Designing a minibinder against bifunctional hydroxymethylpyrimidine kinase/phosphomethylpyrimidine kinase

The target is the bifunctional hydroxymethylpyrimidine kinase/phosphomethylpyrimidine kinase from Planctomycetaceae.

Target sequence: MILVAGVSPAWQQIMEFDGIATGEVNRARCVTWCASGKVLNVALALRSLTARFPSGSVCHPHVMSLLGGWSGAAIQSELDALGLASTWLQVDVPTRVCTTLLDAGQAVTTELIENSGHIDLSLAREFQDLVIDQARSAEFVVLTGSIPANFPDTWYAELLEQIRAPVLLDFRGPQLRACLPHRPRVVKPNREELAATVGRSLPTRDDVLTAMRELNTLGADWVVVSGGPEEILVTSANDFRAVQPPVVDNVVNPIGCGDCLAAGIALGLTRGDDLWASLAIGIQAATDNVQQLLPARCQSIEP

Starting binder, the first parent sequence: MLLVKFAGGNTAILDDDEVEEIREYYARFGLLPDDRSDRFMVRLYLMFFGREFAEKHSLSPDDDLEVVEVIEL

Every structure and outcome here is predicted, and none is measured.

Does L31M/F48H/G50D qualify as an improvement? It doesn't; predicted binding falls sharply. In the parent sequence, binder L31 sits in a loop against target V243, A280 and I283. On helix 2, binder F48 rests on target L49, Q284, A285 and I301, while binder G50 grazes target R52. The variant has no reliable placement on the target. A polar histidine may suit the largely greasy site of F48 poorly, but any of the substitutions could contribute.

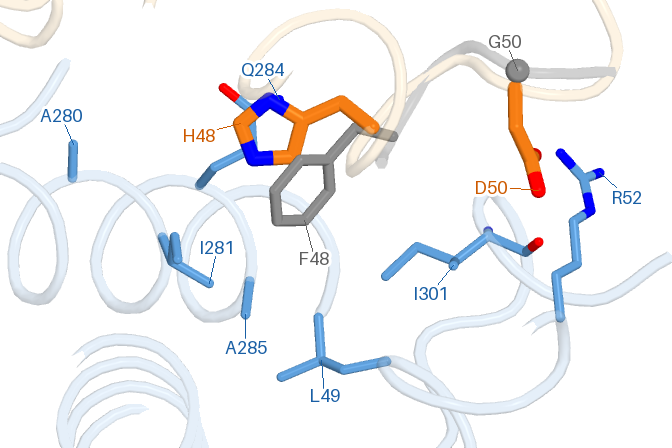
F48H and G50D laid onto the parent's pose near target L49, R52 and I301, with old side chains gray, new ones orange and target residues blue. Dashes in these pictures mark polar contacts in a single prediction; a bond that most other predictions lack is treated as absent in the text.

Is Y26R/R43G/F48M/R51L good or bad news for binding? Bad news; predicted binding suffers badly, and no dependable complex emerges. Glycine cannot make the salt bridge from binder R43 to target D273, and methionine lacks the ring of F48. Binder Y26 only brushes target Q284 to begin with. Removing the positive charge of binder R51 from beside target R52 evidently does not compensate.

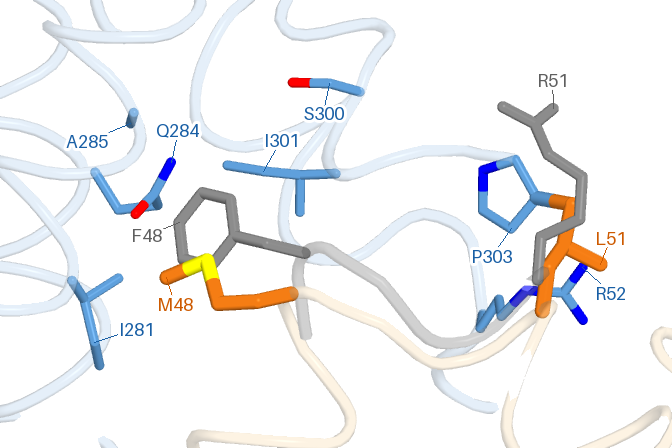
F48M and R51L, with target R52, I281, Q284 and I301.

What does L44F/R51K/K56R do to binding? It weakens predicted binding and leaves the binder's position uncertain. Of these helix 2 substitutions, R51K and K56R preserve charge, and K56 has no lasting target contact. L44F puts a bulkier side chain where leucine meets target A280 and I281. Crowding in this parent is possible, but the round does not isolate it.

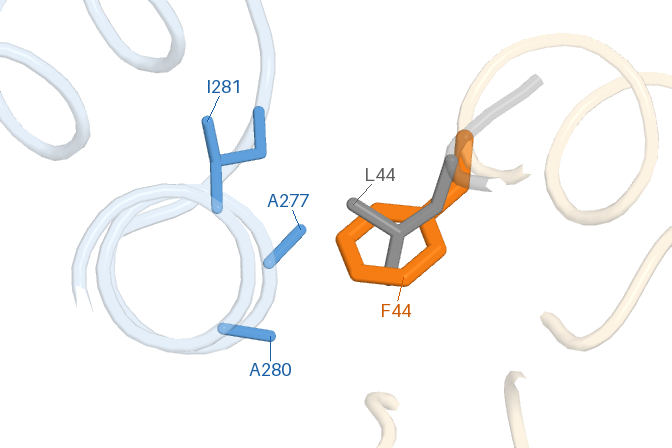
L44F, with target A277, A280 and I281.

Does Y26L/F48Y/R51F/E66Y leave affinity intact? No, predicted affinity drops steeply, with no trustworthy bound structure. E66Y removes the binder loop's salt bridge to target R271, and F48Y brings a hydroxyl into mostly nonpolar surroundings. Either could be costly, as could the accompanying substitutions.

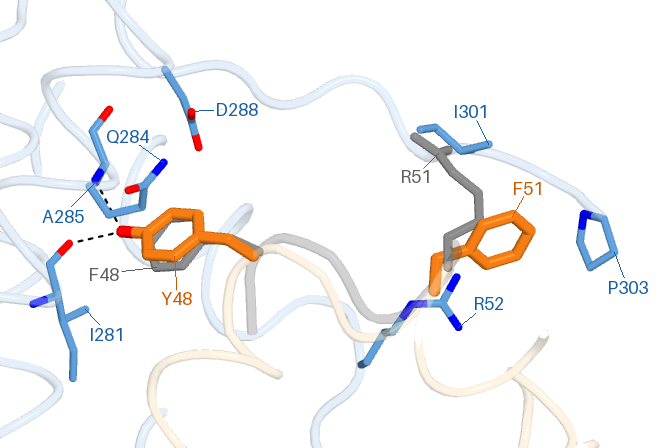
F48Y and R51F, with target R52, Q284, D288 and I301.

What verdict does F29W earn? Neutral; predicted binding is about flat, and the parent sequence stays. On binder helix 1, tryptophan covers the same target residues as phenylalanine: P246, I283 and Q284. Elsewhere, binder R36 gains contact with target W276 and binder R51 hydrogen-bonds to the backbone of target P303, without a clear benefit.

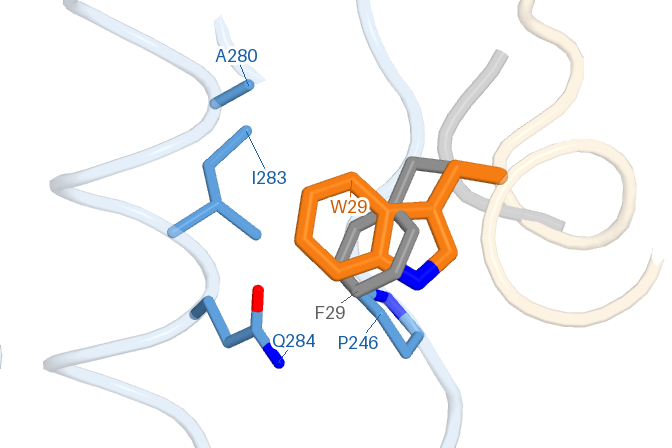
F29W, with target P246, I283 and Q284.

Does Y25F/F29Y/P33I leave binding intact? No, it severely impairs predicted binding. Y25F removes the hydroxyl from a helix 1 tyrosine that hydrogen-bonds to target Q284. F29Y adds a hydroxyl a turn away, and P33I replaces a rigid loop proline that skims target R241. The lost hydrogen bond is a plausible cause, but there is no reliable structure to check.

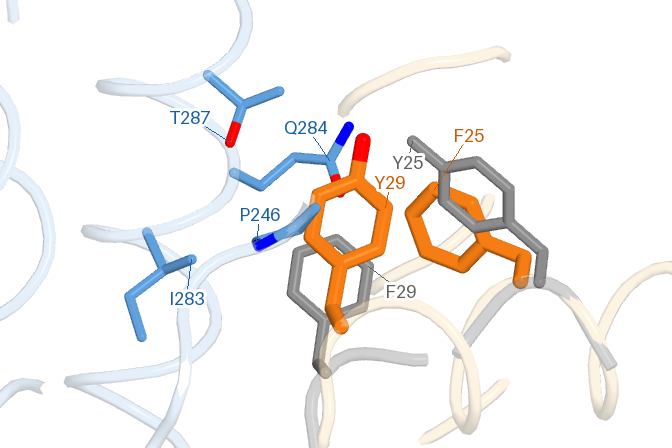
F29Y and Y25F laid onto the parent's pose near target P246, I283, Q284 and T287.

On a budget that covers only improvements, does F48H qualify? It doesn't; predicted binding goes far down, and the binder finds no convincing position. This time the substitution stands alone, so the loss belongs to binder position 48. Histidine is smaller and more polar than phenylalanine, which suggests that the patch around target L49, A285 and I301 needs a large hydrophobic partner.

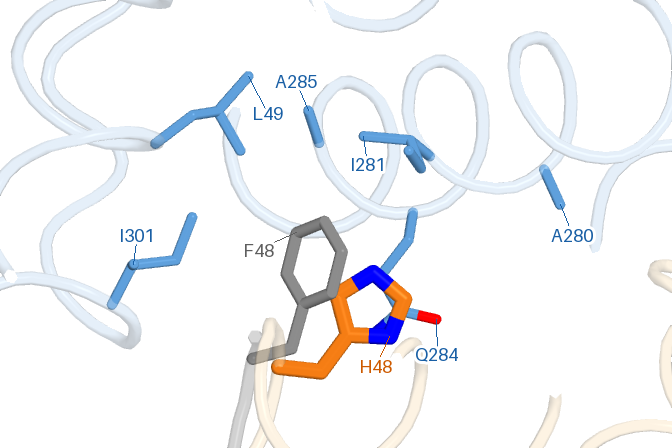
F48H laid onto the parent's pose near target L49, Q284, A285 and I301.

What is the news for Y25L/R43S/F48M? Bad; predicted binding suffers heavily, and the docking is unresolved. The binder gives up the side chains that hydrogen-bond to target Q284, pair with target D273 and lay a ring against target L49. Their shares in the loss cannot be separated.

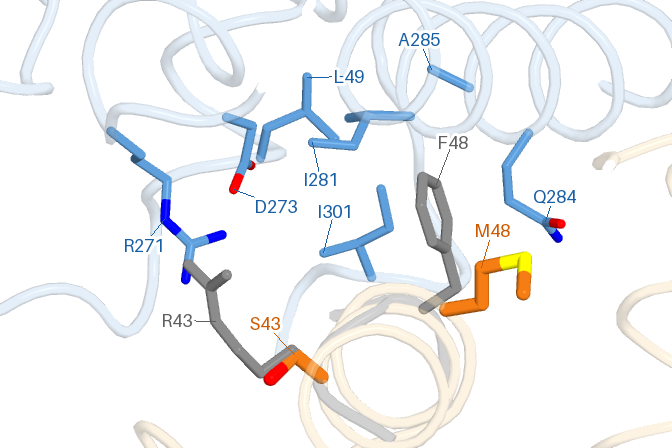
F48M and R43S laid onto the parent's pose near target L49, R271, D273 and I301.

What does F40Y/L44R/L46V/E66L do to binding? It greatly weakens predicted binding, leaving no credible complex. L44R is a natural suspect, since it puts a charge against nonpolar target A280 and I281. However, E66L also removes the partner of target R271, F40Y adds a hydroxyl near target A277, and L46V shortens a side chain at the edge of target R52.

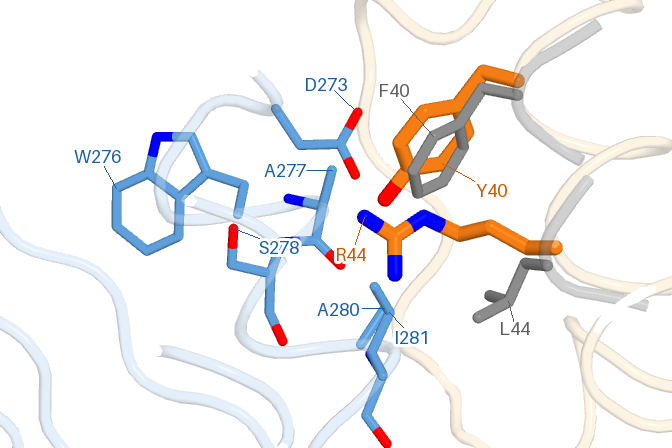
L44R and F40Y laid onto the parent's pose near target A277, A280 and I281.

Does E21R/F29Y/M47V leave affinity unchanged? No, predicted affinity increases, and this becomes the parent sequence. Binder R21 now grazes target P303, and binder Y29 keeps target P246 while trading I283 and Q284 for T287. The shorter binder V47 retains target I281 but lets go of L267. The whole binder shifts, bringing its Y25 against target P303, its F48 against target S300, and its Y45 into a hydrogen bond with target E302. The gain may come from this reseating, though no single substitution can be credited.

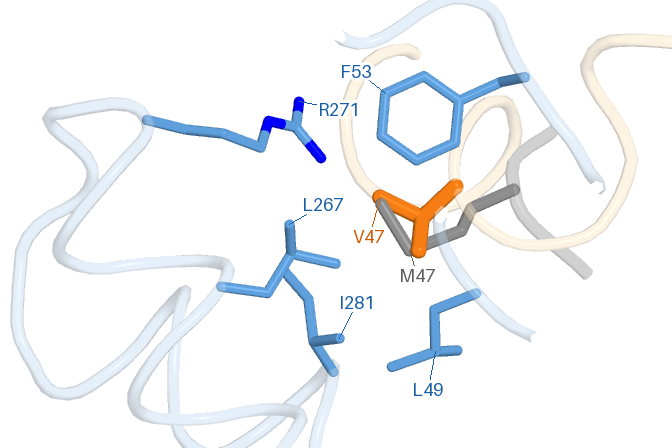
M47V, with target L49, F53, L267 and I281.

What verdict would you give R51Y? Favorable; predicted binding goes up, and the substitution is carried forward. In the parent, binder R51 lies against target A51 and R52. Tyrosine keeps that packing and the backbone hydrogen bond with R52, and extends to target F53 and P54. Binder P61 also reaches P54. Wider packing and less positive charge beside R52 may outweigh the costs: hydrogen bonds to target A51 and E302 disappear, and binder E52 approaches the like-charged E302.

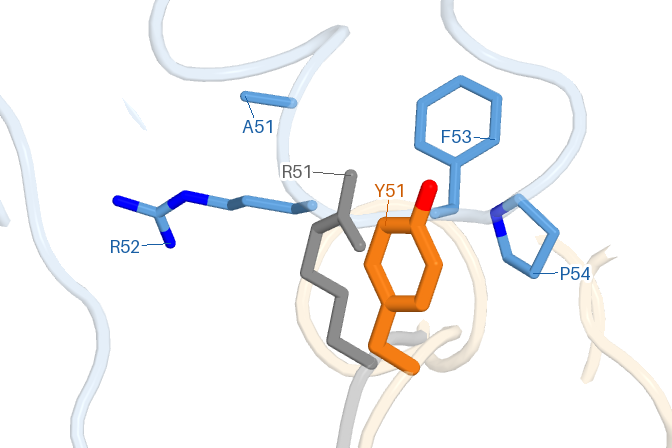
R51Y, with target A51, R52, F53 and P54.

Does P33I/F40M/L44F/Y51K leave binding intact? Yes, and it improves predicted binding, giving a new parent sequence. Binder I33 settles on target A277 and A280, while binder M40 leaves A277 and binder F44 keeps target A280 and I281. As the binder shifts, its L32 meets target V243 and W276 and makes a backbone hydrogen bond to target R241. Binder K51 keeps only the backbone bond with target R52, and binder Y25 and Y26 lose their hydrogen bonds to target Q284. The loop's new grip probably offsets these losses. P33I, L44F and K51 all appear in earlier losing variants, so their value seems to depend on the surrounding sequence.

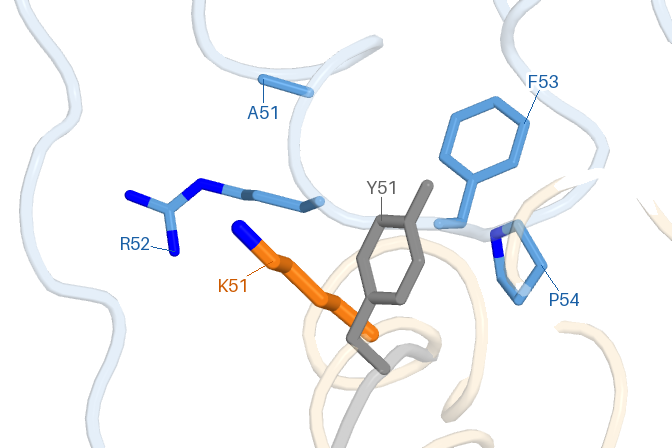
Y51K, with target A51, R52, F53 and P54.

Does Y29F/F44L/V47F/K51R qualify as an improvement? It doesn't; predicted binding plunges. Binder F47 reaches beyond target I281 to L49, F53, L267, R271 and I301. Binder F29 moves to target I283, binder L44 touches target A277 and I281, and binder R51 bonds to the backbone of target A51. But the binder shifts, and its L32 loses target R241, V243 and W276. The bulky F47 may gain local packing at the price of prying the loop away.

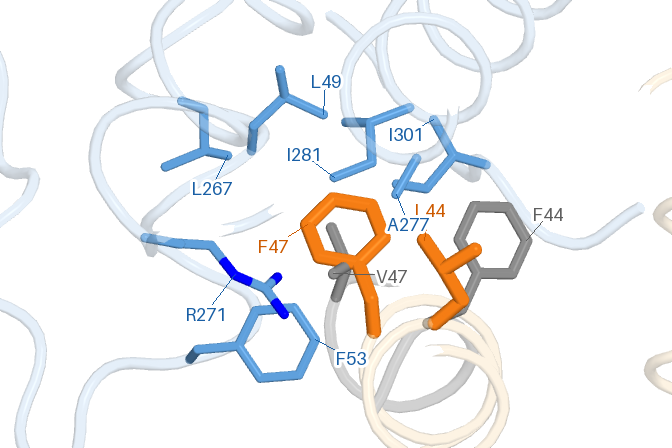
V47F and F44L, with target F53, L267, A277 and I281.

Is I33L/L46V/F48M good or bad news? Bad news; predicted binding suffers greatly, with no clear bound arrangement. I33L reshapes the side chain facing target A277 and A280, and L46V alters a marginal contact. F48M removes the ring lying on target L49, I281 and Q284. It is the likeliest cause, since every variant replacing binder F48 fares much worse, although methionine is never tested alone.

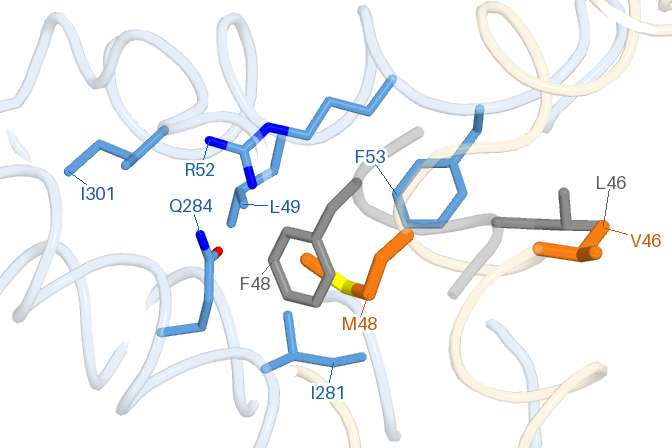
F48M and L46V, with target L49, R52, F53 and I281.

What does Y29W/R43K/D62E do to binding? Nothing notable; predicted binding holds steady, and the parent sequence is kept. Binder K43 preserves the salt bridge to target D273, suggesting that either positive side chain can serve. Binder W29 adds target P246 and T287, and binder Y25 regains its hydrogen bond to target Q284, while binder position 62 still makes no stable contact. The contacts do not explain why these additions bring no gain.

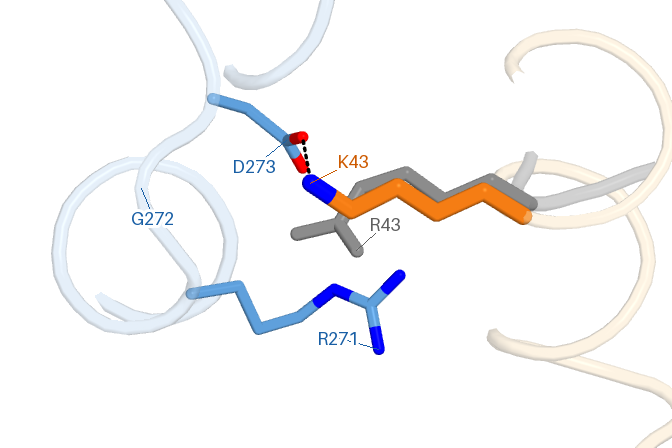
R43K, with target R271, G272 and D273.

Does Y29F/I33P/K51N leave affinity intact? No, predicted affinity drops sharply. Binder F29 adds target P246 and I283, and binder N51 hydrogen-bonds to the backbone of target A51 and R52. Proline, however, gives up the hold of binder I33 on target A277 and A280, and in the shifted complex binder L32 loses target R241, V243 and L279. Release of the loop is again a likely explanation, though the other substitutions may contribute.

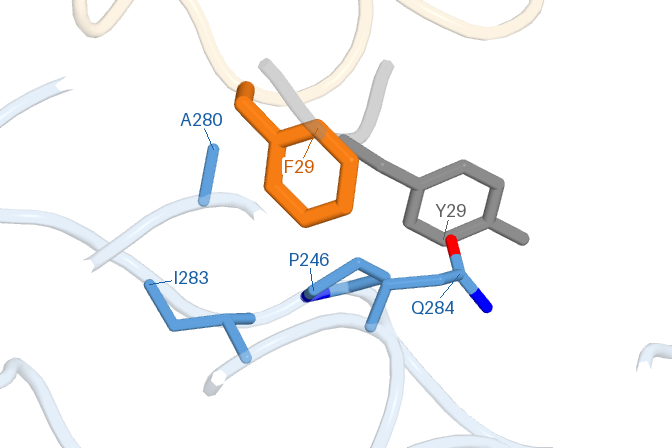
Y29F, with the parent laid onto the variant's pose near target P246, I283 and Q284.

The best design is the parent sequence from round 12. It carries E21R/F29Y/P33I/F40M/L44F/M47V/R51K, has a confidently modelled interface, and is predicted to bind far better than the start.

Final sequence: MLLVKFAGGNTAILDDDEVERIREYYARYGLLIDDRSDRMMVRFYLVFFGKEFAEKHSLSPDDDLEVVEVIEL

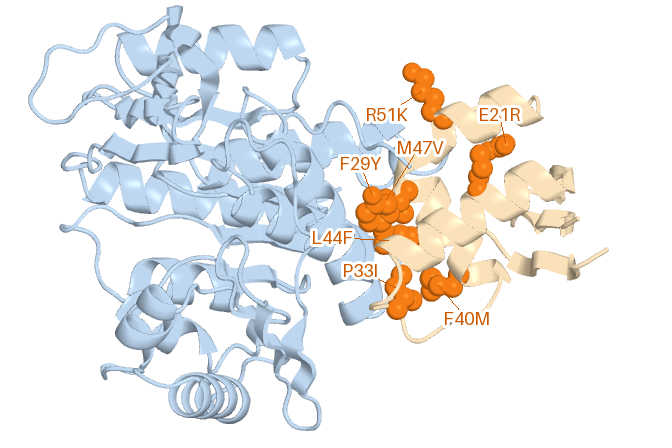
The whole final complex, with the target pale blue, the binder pale orange and side chains that differ from the start as orange spheres.

The predictions favor a binder that covers target L49, A280 and I281 with hydrophobic side chains from helix 2. Binder F48 has the strongest support, accompanied by F44 and a compact V47. They also favor a loop in which binder L32 and I33 lie across target V243, W276, A277 and A280, with binder D34 pairing with target R241. At the edges, they favor a positive charge at binder position 43 for target D273, and backbone hydrogen bonds from binder positions 50 and 51 to target R52. Binder position 51 accommodates tyrosine or lysine, and position 29 tyrosine or tryptophan.

The predictions argue against replacing binder F48, most directly with histidine. More tentatively, because these substitutions come in groups, they disfavor a charge at binder position 44, a bulky ring at 47, a small neutral residue at 43, and a return to proline at 33. Variants that add contacts elsewhere while releasing the L32 loop are predicted to bind much worse.